A protein surface rich in arginine and lysine poses a problem of balance. Its charges can pair with carboxylates, but water competes for those pairs, and the hydrocarbon stems of the same side chains also invite nonpolar partners. Here an antibody Fv meets such a surface, spread over the helices and loops of a rhodanese-related sulfurtransferase from Halorientalis. Nothing is measured experimentally: all structures and binding effects are computed predictions.

Target sequence: MSNTDIEAVEVARRLETDDAAELFVLDVRKERDYAQRRIPESTNVPVYEDLLQYDYSGLENHLDELPENEEIAVVCKAGVTSARAAEFLRAQGFEAKSVRNGMHAWGRVDHDMQ

Starting Fv: VH: QVQLVQSGAEVKKPGASVKVSCKASGYTFTFSMIQWVRQAPGQGLEWMGEIFPGNGDTEYTENFKDRVTMTRDTSTSTVYMELSSLRSEDTAVYYCARDSEDYPTYYVFDVWGQGTLVTVSS VL: DIQMTQSPSSLSASVGDRVTITCGASENINSLLNWYQQKPGKAPKLLIYGASSLEDGVPSRFSGSGSGTDFTLTISSLQPEDFATYYCQNGYSSPVTFGQGTKVEIK

Computed backbone of the complex, before any changes:
Amino acid sequence: MSNTDIEAVEVARRLETDDAAELFVLDVRKERDYAQRRIPESTNVPVYEDLLQYDYSGLENHLDELPENEEIAVVCKAGVTSARAAEFLRAQGFEAKSVRNGMHAWGRVDHDMQ
Amino acid sequence: QVQLVQSGAEVKKPGASVKVSCKASGYTFTFSMIQWVRQAPGQGLEWMGEIFPGNGDTEYTENFKDRVTMTRDTSTSTVYMELSSLRSEDTAVYYCARDSEDYPTYYVFDVWGQGTLVTVSS
Amino acid sequence: DIQMTQSPSSLSASVGDRVTITCGASENINSLLNWYQQKPGKAPKLLIYGASSLEDGVPSRFSGSGSGTDFTLTISSLQPEDFATYYCQNGYSSPVTFGQGTKVEIK
Repeated sequence: MSNTDIEAVEVARRLETDDAAELFVLDVRKERDYAQRRIPESTNVPVYEDLLQYDYSGLENHLDELPENEEIAVVCKAGVTSARAAEFLRAQGFEAKSVRNGMHAWGRVDHDMQ
Repeated sequence: QVQLVQSGAEVKKPGASVKVSCKASGYTFTFSMIQWVRQAPGQGLEWMGEIFPGNGDTEYTENFKDRVTMTRDTSTSTVYMELSSLRSEDTAVYYCARDSEDYPTYYVFDVWGQGTLVTVSS
Repeated sequence: DIQMTQSPSSLSASVGDRVTITCGASENINSLLNWYQQKPGKAPKLLIYGASSLEDGVPSRFSGSGSGTDFTLTISSLQPEDFATYYCQNGYSSPVTFGQGTKVEIK
């Protein structure tokens, strides 16, 4: 049962529809990476190095900025740190999933989008 | 000491297949993409595709997608690249390379295997 | 697909010379460009990532600059171990593409 991940194509589909308000995209990459290329309308909480070390304190300080009643799609470079972040957020009561293969997969999908 | 160690050189006839292995050590195998790049004699570098060992997902270039298969075995920390329907122009050194999530930017190939020469001749 | 064009294709230089290699991208890749060094019979070795960030263990005589479509690799004072072929690489998107290489030879 693999409902802990969301595909990049599904994120793109939801963002292209008018009812995309039910998906919140959280980007945990460094601010520089987010600035260079990002999923449209995503929010950056730059806790990448913390997540590499299983340190959730930076993300924990931002919980009040996250929607309690919306699905959260967490993205990183390849899916490693976003999977850690999503697992932490689920333990805090959020509906969080990791974008499978992260911005690598988004790069392929974004090329195909209008 | 991060290492990628590839299988040895191969000589093949046209129409055959080759399967090159790439064994990783010194890091968490499932955390980084593995890239495949080839280099024909006297030529530059040509990207073939990638595999994410964490879930087995792959992407191949258009030139190779009908003939290449990449797989991994997490129990041995090994990726495989198989190229079928070999032609003489497939003669090249084939490299695996690590694309680490530790870098802030994309497609940074920080560790390379030693290369595997595949010679296709009749 | 993003095409990467290096200049020159080859050059001859003496130990101590300043060497400059350029790389042009067919589209804007921001600063997402990487440089590799390859010696004969060896795998490529990462030198610079993100246009200007020096990989750990790479001598400080190597530097990179540029953004958008125009990039430069500079060796400030060429050493005997620097005679190699240098490749730039699109780090922006798949398919990953490389420049054709610049061979730096001893004069």

Binder residues carry the prefix H: (heavy chain) or L: (light chain), and target residues carry none. Numbering is sequential along each chain and follows no antibody scheme. Each trial mutates the baseline, the best design so far, and is compared with it.

Trial 1 makes H:F31E in CDR-H1, where the phenylalanine rests against V80 and R84. Taken on its own, the mutation appears binding-neutral in the prediction. The glutamate still touches V80 and forms a salt bridge with R84, so the charge pair probably just repays the loss of the ring. The baseline stands.

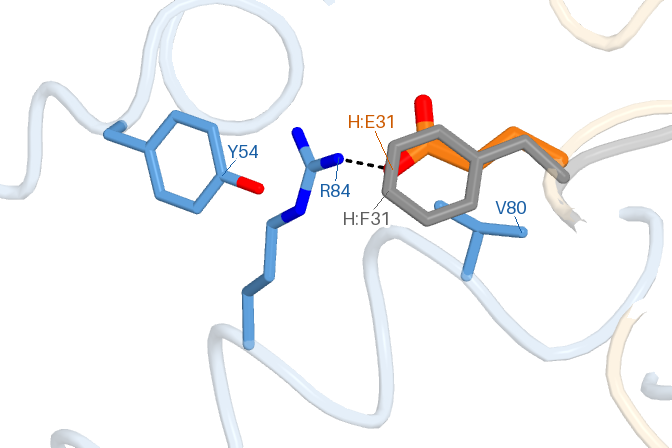
H:F31E near Y54, V80 and R84, with the old side chain gray, the new one orange and target residues blue. Throughout, dashed lines are the polar contacts of just the one model drawn; only those that persist from model to model count as bonds in the text.

Trial 2, H:F31W, enlarges the same ring beside V80 and R84. The mutant's predicted binding is diminished, and it is set aside. No reliable bound arrangement emerges, so there are no contacts to interpret. A site that accepts phenylalanine and glutamate may simply lack room for an indole.

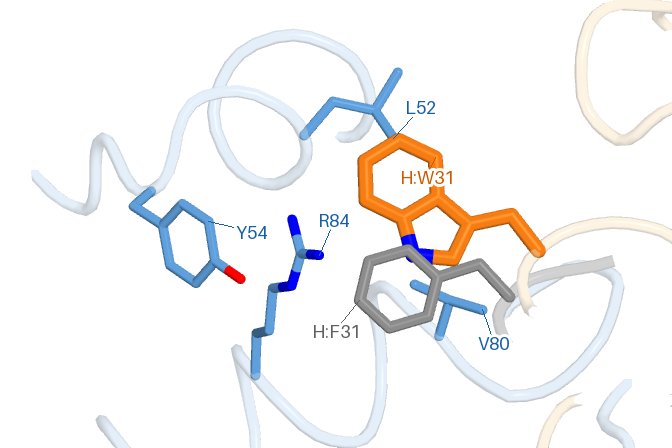
H:F31W near L52, Y54, V80 and R84.

Trial 3 combines H:D57S/L:N30Y. The CDR-H2 aspartate forms a salt bridge with R100 and a hydrogen bond with N101, while the CDR-L1 asparagine bonds to the backbone of Q36. Computed engagement of the target wanes, and the pair is dropped. The variant's placement is uncertain. Losing either polar attachment could be responsible.

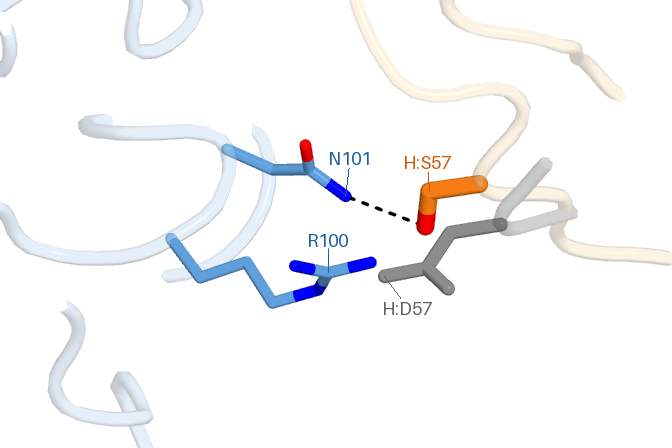
H:D57S beside R100 and N101.

Trial 4 makes L:S93Q in CDR-L3, where the serine only grazes R37. With glutamine in place, the binder is predicted to roughly match the baseline. The longer side chain reaches H111 and hydrogen-bonds to it, but perhaps gains little over bonding to water. Serine stays.

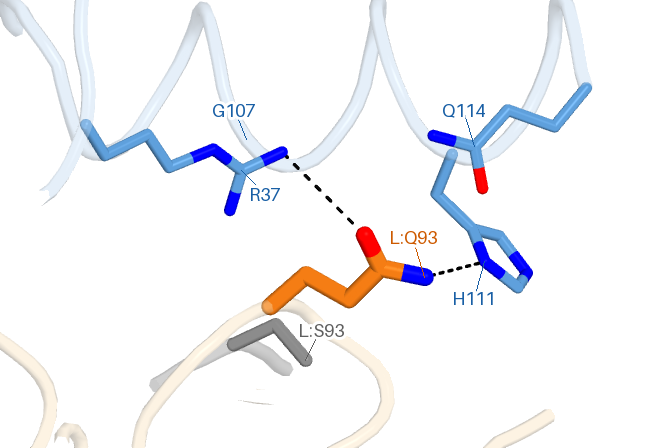
L:S93Q near R37, G107, H111 and Q114.

Trial 5 combines H:E59R/L:G50I. The CDR-H2 glutamate lies along R108 and pairs with its charge, and the CDR-L2 glycine just brushes R32. Together, the mutations appear to disfavor modelled binding, and neither is kept. The complex cannot be placed with confidence. Repulsion from R108 is plausible, but so is crowding by the isoleucine.

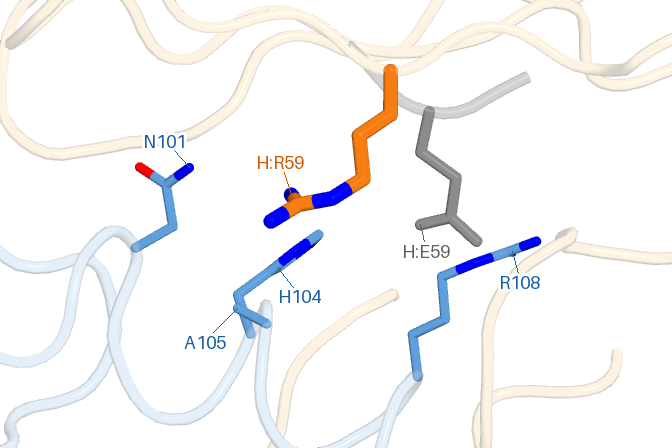
H:E59R near N101, H104, A105 and R108.

Trial 6 makes L:S94W in CDR-L3, replacing a serine that scarcely reaches R108. Predicted binding is greatly enhanced, and the mutant becomes the baseline. The indole lies against G107, R108 and H111. This helical patch seems well suited to a broad ring, since glycine leaves room and arginine and histidine offer flat faces. Elsewhere, H:F52 gains contact with N101 and H104, and H:E50 bonds to H104, although H:Y106 loses its bond to R29.

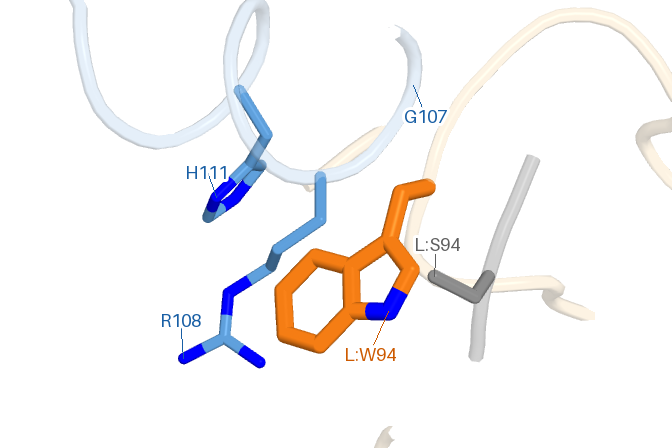
L:S94W with G107, R108 and H111.

Trial 7 combines H:F52L/L:S31V. The CDR-H2 phenylalanine sits against N101 and H104, and the CDR-L1 serine bonds to Q36 through its own backbone. Computed engagement wanes sharply, so both original residues remain. The leucine touches A78 instead of the ring's partners, and the valine hardly meets Q36. Either lost attachment could account for the decline.

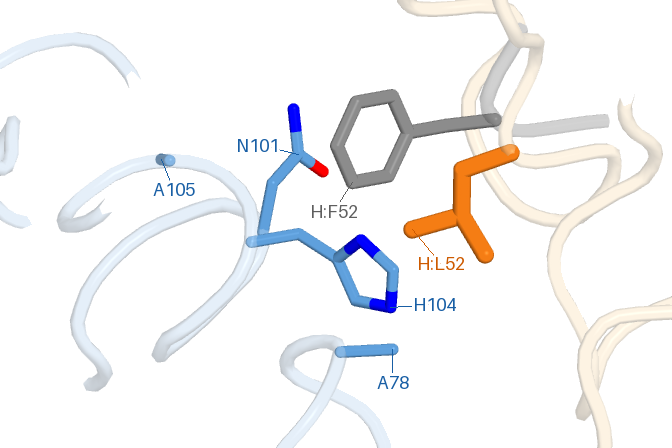
H:F52L near A78, N101, H104 and A105.

Trial 8, H:D57E, lengthens the acid that pairs with R100 and bonds to N101. With glutamate in place, the binder is predicted to underperform the baseline, and aspartate stays. Both interactions survive, but H:F52 loses H104 and picks up V80. The extra methylene may preserve the charge pair only by displacing its neighbors.

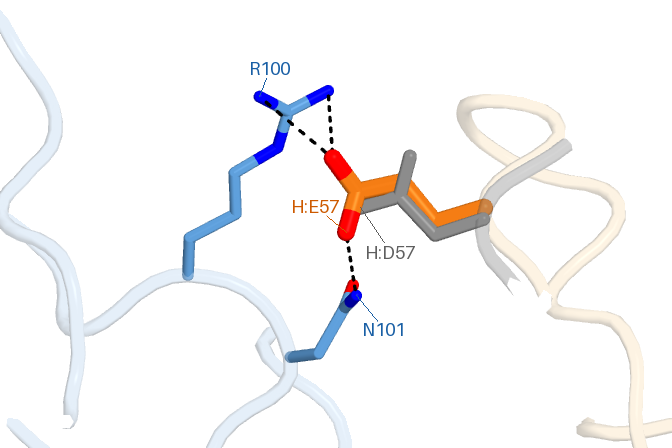
H:D57E beside R100 and N101.

Trial 9 makes H:T105G in CDR-H3, where the threonine's backbone bonds to K77. Taken on its own, the mutation appears neutral for predicted binding and is not adopted. The glycine keeps that bond and adds a backbone bond to D33. However, H:D99 loses its salt bridge with K77, and both H:D99 and H:E50 lose bonds to H104. Gains and losses seem to cancel.

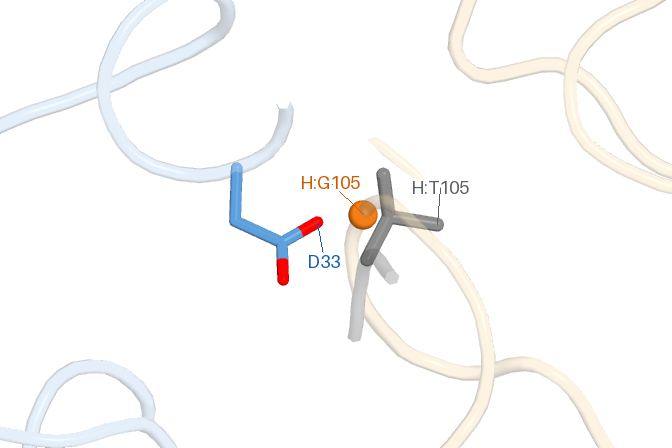
H:T105G beside D33.

Trial 10 makes H:Y106R in CDR-H3. The tyrosine hydrogen-bonds to R37 and lies among R37, K77, M103 and H104. The mutant's modelled binding is diminished, and the baseline holds. Arginine still touches M103 and H104 and bonds to the M103 backbone, but it brings positive charge close to R37, a likely penalty. H:F52 also loses N101 and H104.

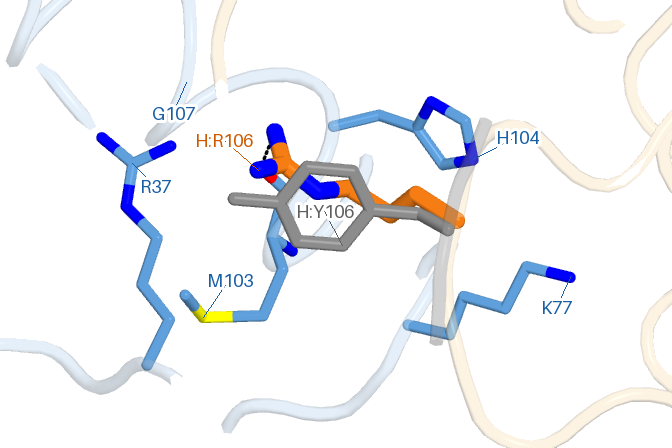
H:Y106R among R37, K77, M103, H104 and G107.

Trial 11, H:Y106G, removes that tyrosine side chain and its contacts with R37, K77, M103 and H104. Computed engagement intensifies, and this variant becomes the baseline. The glycine backbone bonds to K77 and H104, while H:M33 gains contact with K77 and H:E50 with H104. Bonds from H:D99 to H104 and H:T105 to K77 lapse. The ring, for all its contacts, may have kept the loop from seating closely.

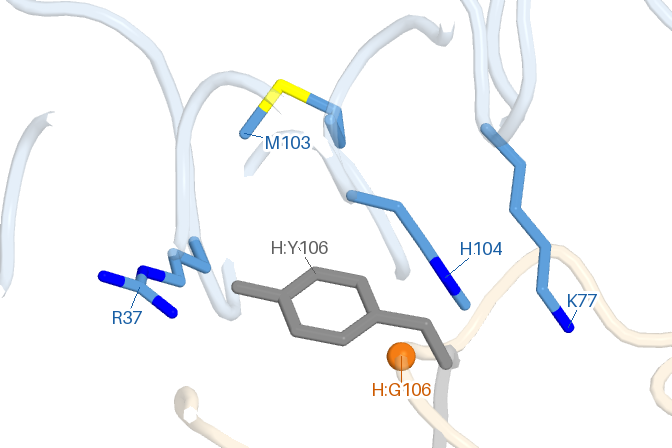
H:Y106G among R37, K77, M103 and H104.

Trial 12 combines H:D102H/H:G106N in CDR-H3. Both old residues bond through their backbones, the aspartate to Y48 and the glycine to K77 and H104. With the pair in place, the binder is expected to roughly match the baseline, which is retained. The histidine finds no lasting partner, and the asparagine merely rests against H104. The bonds from H:D99 and H:T105 return, and H:E101 gains one to Y48, perhaps in compensation. Glycine thus may not be the only small residue that fits.

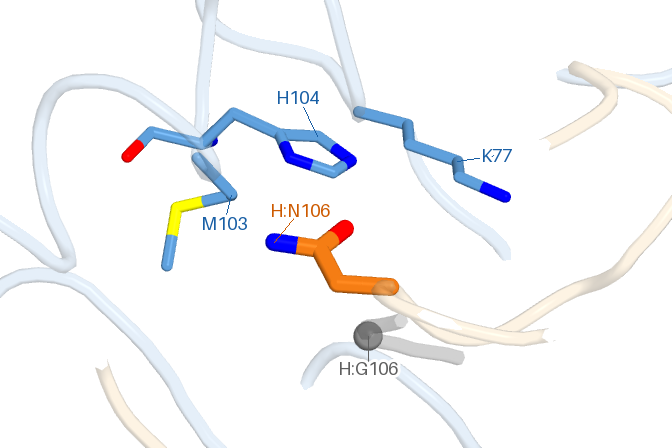
H:G106N near K77, M103 and H104.

Trial 13 makes H:P104W in CDR-H3, where the proline lightly touches D33 and K77. Taken on its own, the mutation appears to disfavor predicted binding and is discarded. The indole makes no firmer contact, while H:M33 loses K77 and A78 and H:E50 no longer rests against H104. Proline probably helps shape the loop, and the added bulk finds nothing to cover.

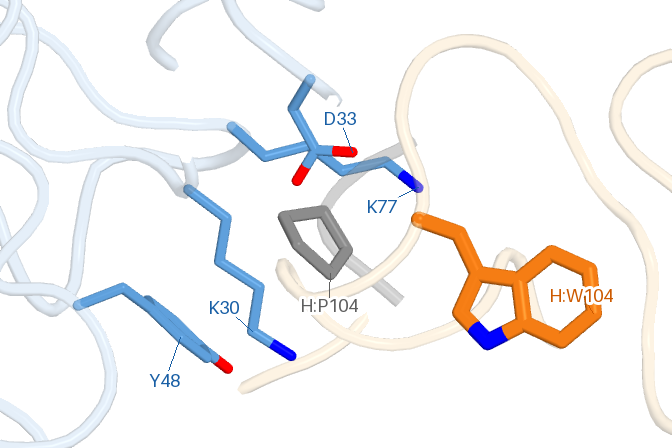
H:P104W near K30, D33, Y48 and K77.

Trial 14 combines H:F52I/L:S31E. The phenylalanine now spans A78, N101 and H104, and the serine's backbone bonds to Q36. The mutant's computed binding is diminished, so the baseline is unchanged. Isoleucine reaches only N101, and the framework residue H:E62 loses a salt bridge with R108, although the new glutamate engages Q36 more fully. As in trial 7, suspicion falls on the missing ring, but neither trial isolates it.

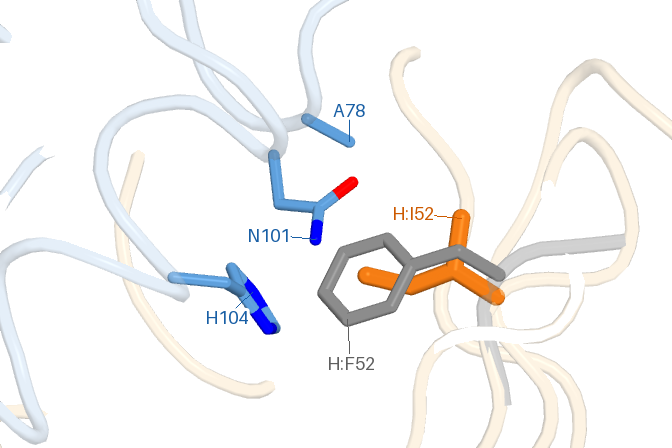
H:F52I near A78, N101 and H104.

Trial 15 combines H:E101K/L:S31T. The CDR-H3 glutamate lies against K77, A78 and V80, bonds to the A78 backbone, and uses its own backbone to bond to Y48. The serine's backbone meets Q36. Predicted engagement wanes steeply, and the pair is rejected. Lysine keeps only the Y48 bond, whereas threonine still bonds to Q36. Charge reversal beside K77 is the likelier cause, though it is not tested alone.

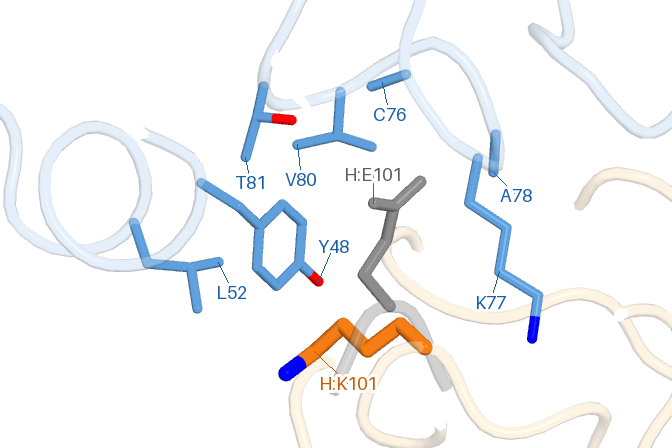
H:E101K near Y48, K77, A78, V80 and T81.

Trial 16 combines H:E59Q/H:S100Q. The glutamate lies along R108 in a salt bridge, and the CDR-H3 serine bonds to K77 through its backbone. With both glutamines in place, the binder is predicted to outbind the baseline, and replaces it. H:Q59 trades R108 for a hydrogen bond to the H104 backbone, and H:Q100 keeps the K77 bond. H:D102 also settles against Y48, and the H:P104 backbone bonds to K77. The lost salt bridge may be dispensable because H:E62 and L:W94 also engage R108, but neither glutamine can be credited separately.

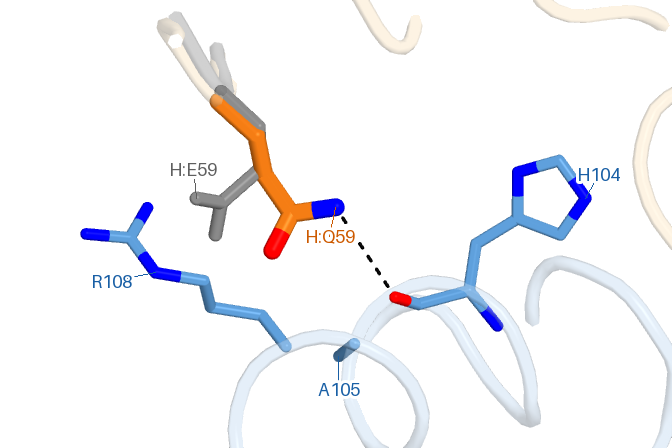
H:E59Q near H104, A105 and R108.

The best design overall carries H:E59Q/H:S100Q/H:Y106G/L:S94W. It is predicted to bind far better than the starting Fv, and its interface is modelled with confidence.

Final Fv: VH: QVQLVQSGAEVKKPGASVKVSCKASGYTFTFSMIQWVRQAPGQGLEWMGEIFPGNGDTQYTENFKDRVTMTRDTSTSTVYMELSSLRSEDTAVYYCARDQEDYPTGYVFDVWGQGTLVTVSS VL: DIQMTQSPSSLSASVGDRVTITCGASENINSLLNWYQQKPGKAPKLLIYGASSLEDGVPSRFSGSGSGTDFTLTISSLQPEDFATYYCQNGYSWPVTFGQGTKVEIK

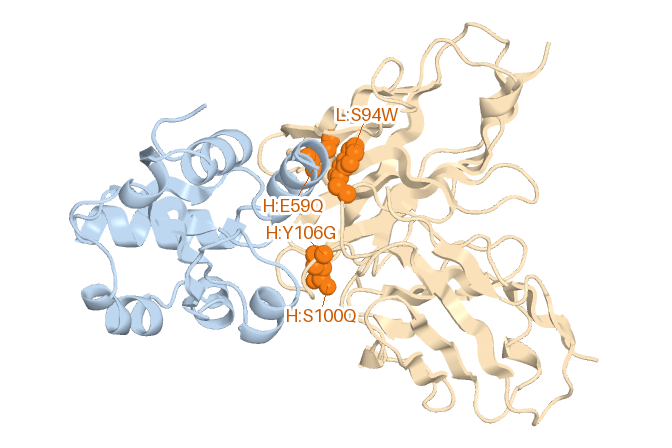
The whole final complex, with the target pale blue, the binder pale orange and side chains that differ from the start as orange spheres.

For this target, the predictions most clearly favor a broad aromatic side chain over G107, R108 and H111, supplied by L:W94. They also favor a CDR-H3 that brings its backbone to K77 and H104, with a small residue such as H:G106 and with H:P104 retained. Acids suit particular places: the short H:D57 at R100 and N101, H:D99 at K77, and probably H:E101 beside A78 and T81. Paired mutations suggest keeping the ring of H:F52 against A78, N101 and H104, and show that a neutral amide can serve at H:59. At the edges, H:31 accepts phenylalanine or glutamate beside V80, while CDR-L1 holds Q36 and L:Y92 holds R37.

The predictions disfavor tryptophan at H:31 or H:104, a longer acid at H:57 and arginine at H:106. Positive charge at H:59 or H:101 is also suspect, though tested only alongside other mutations. Above all, they favor side chains that fit without unseating their neighbors, since an added hydrogen bond or salt bridge does not by itself improve predicted binding.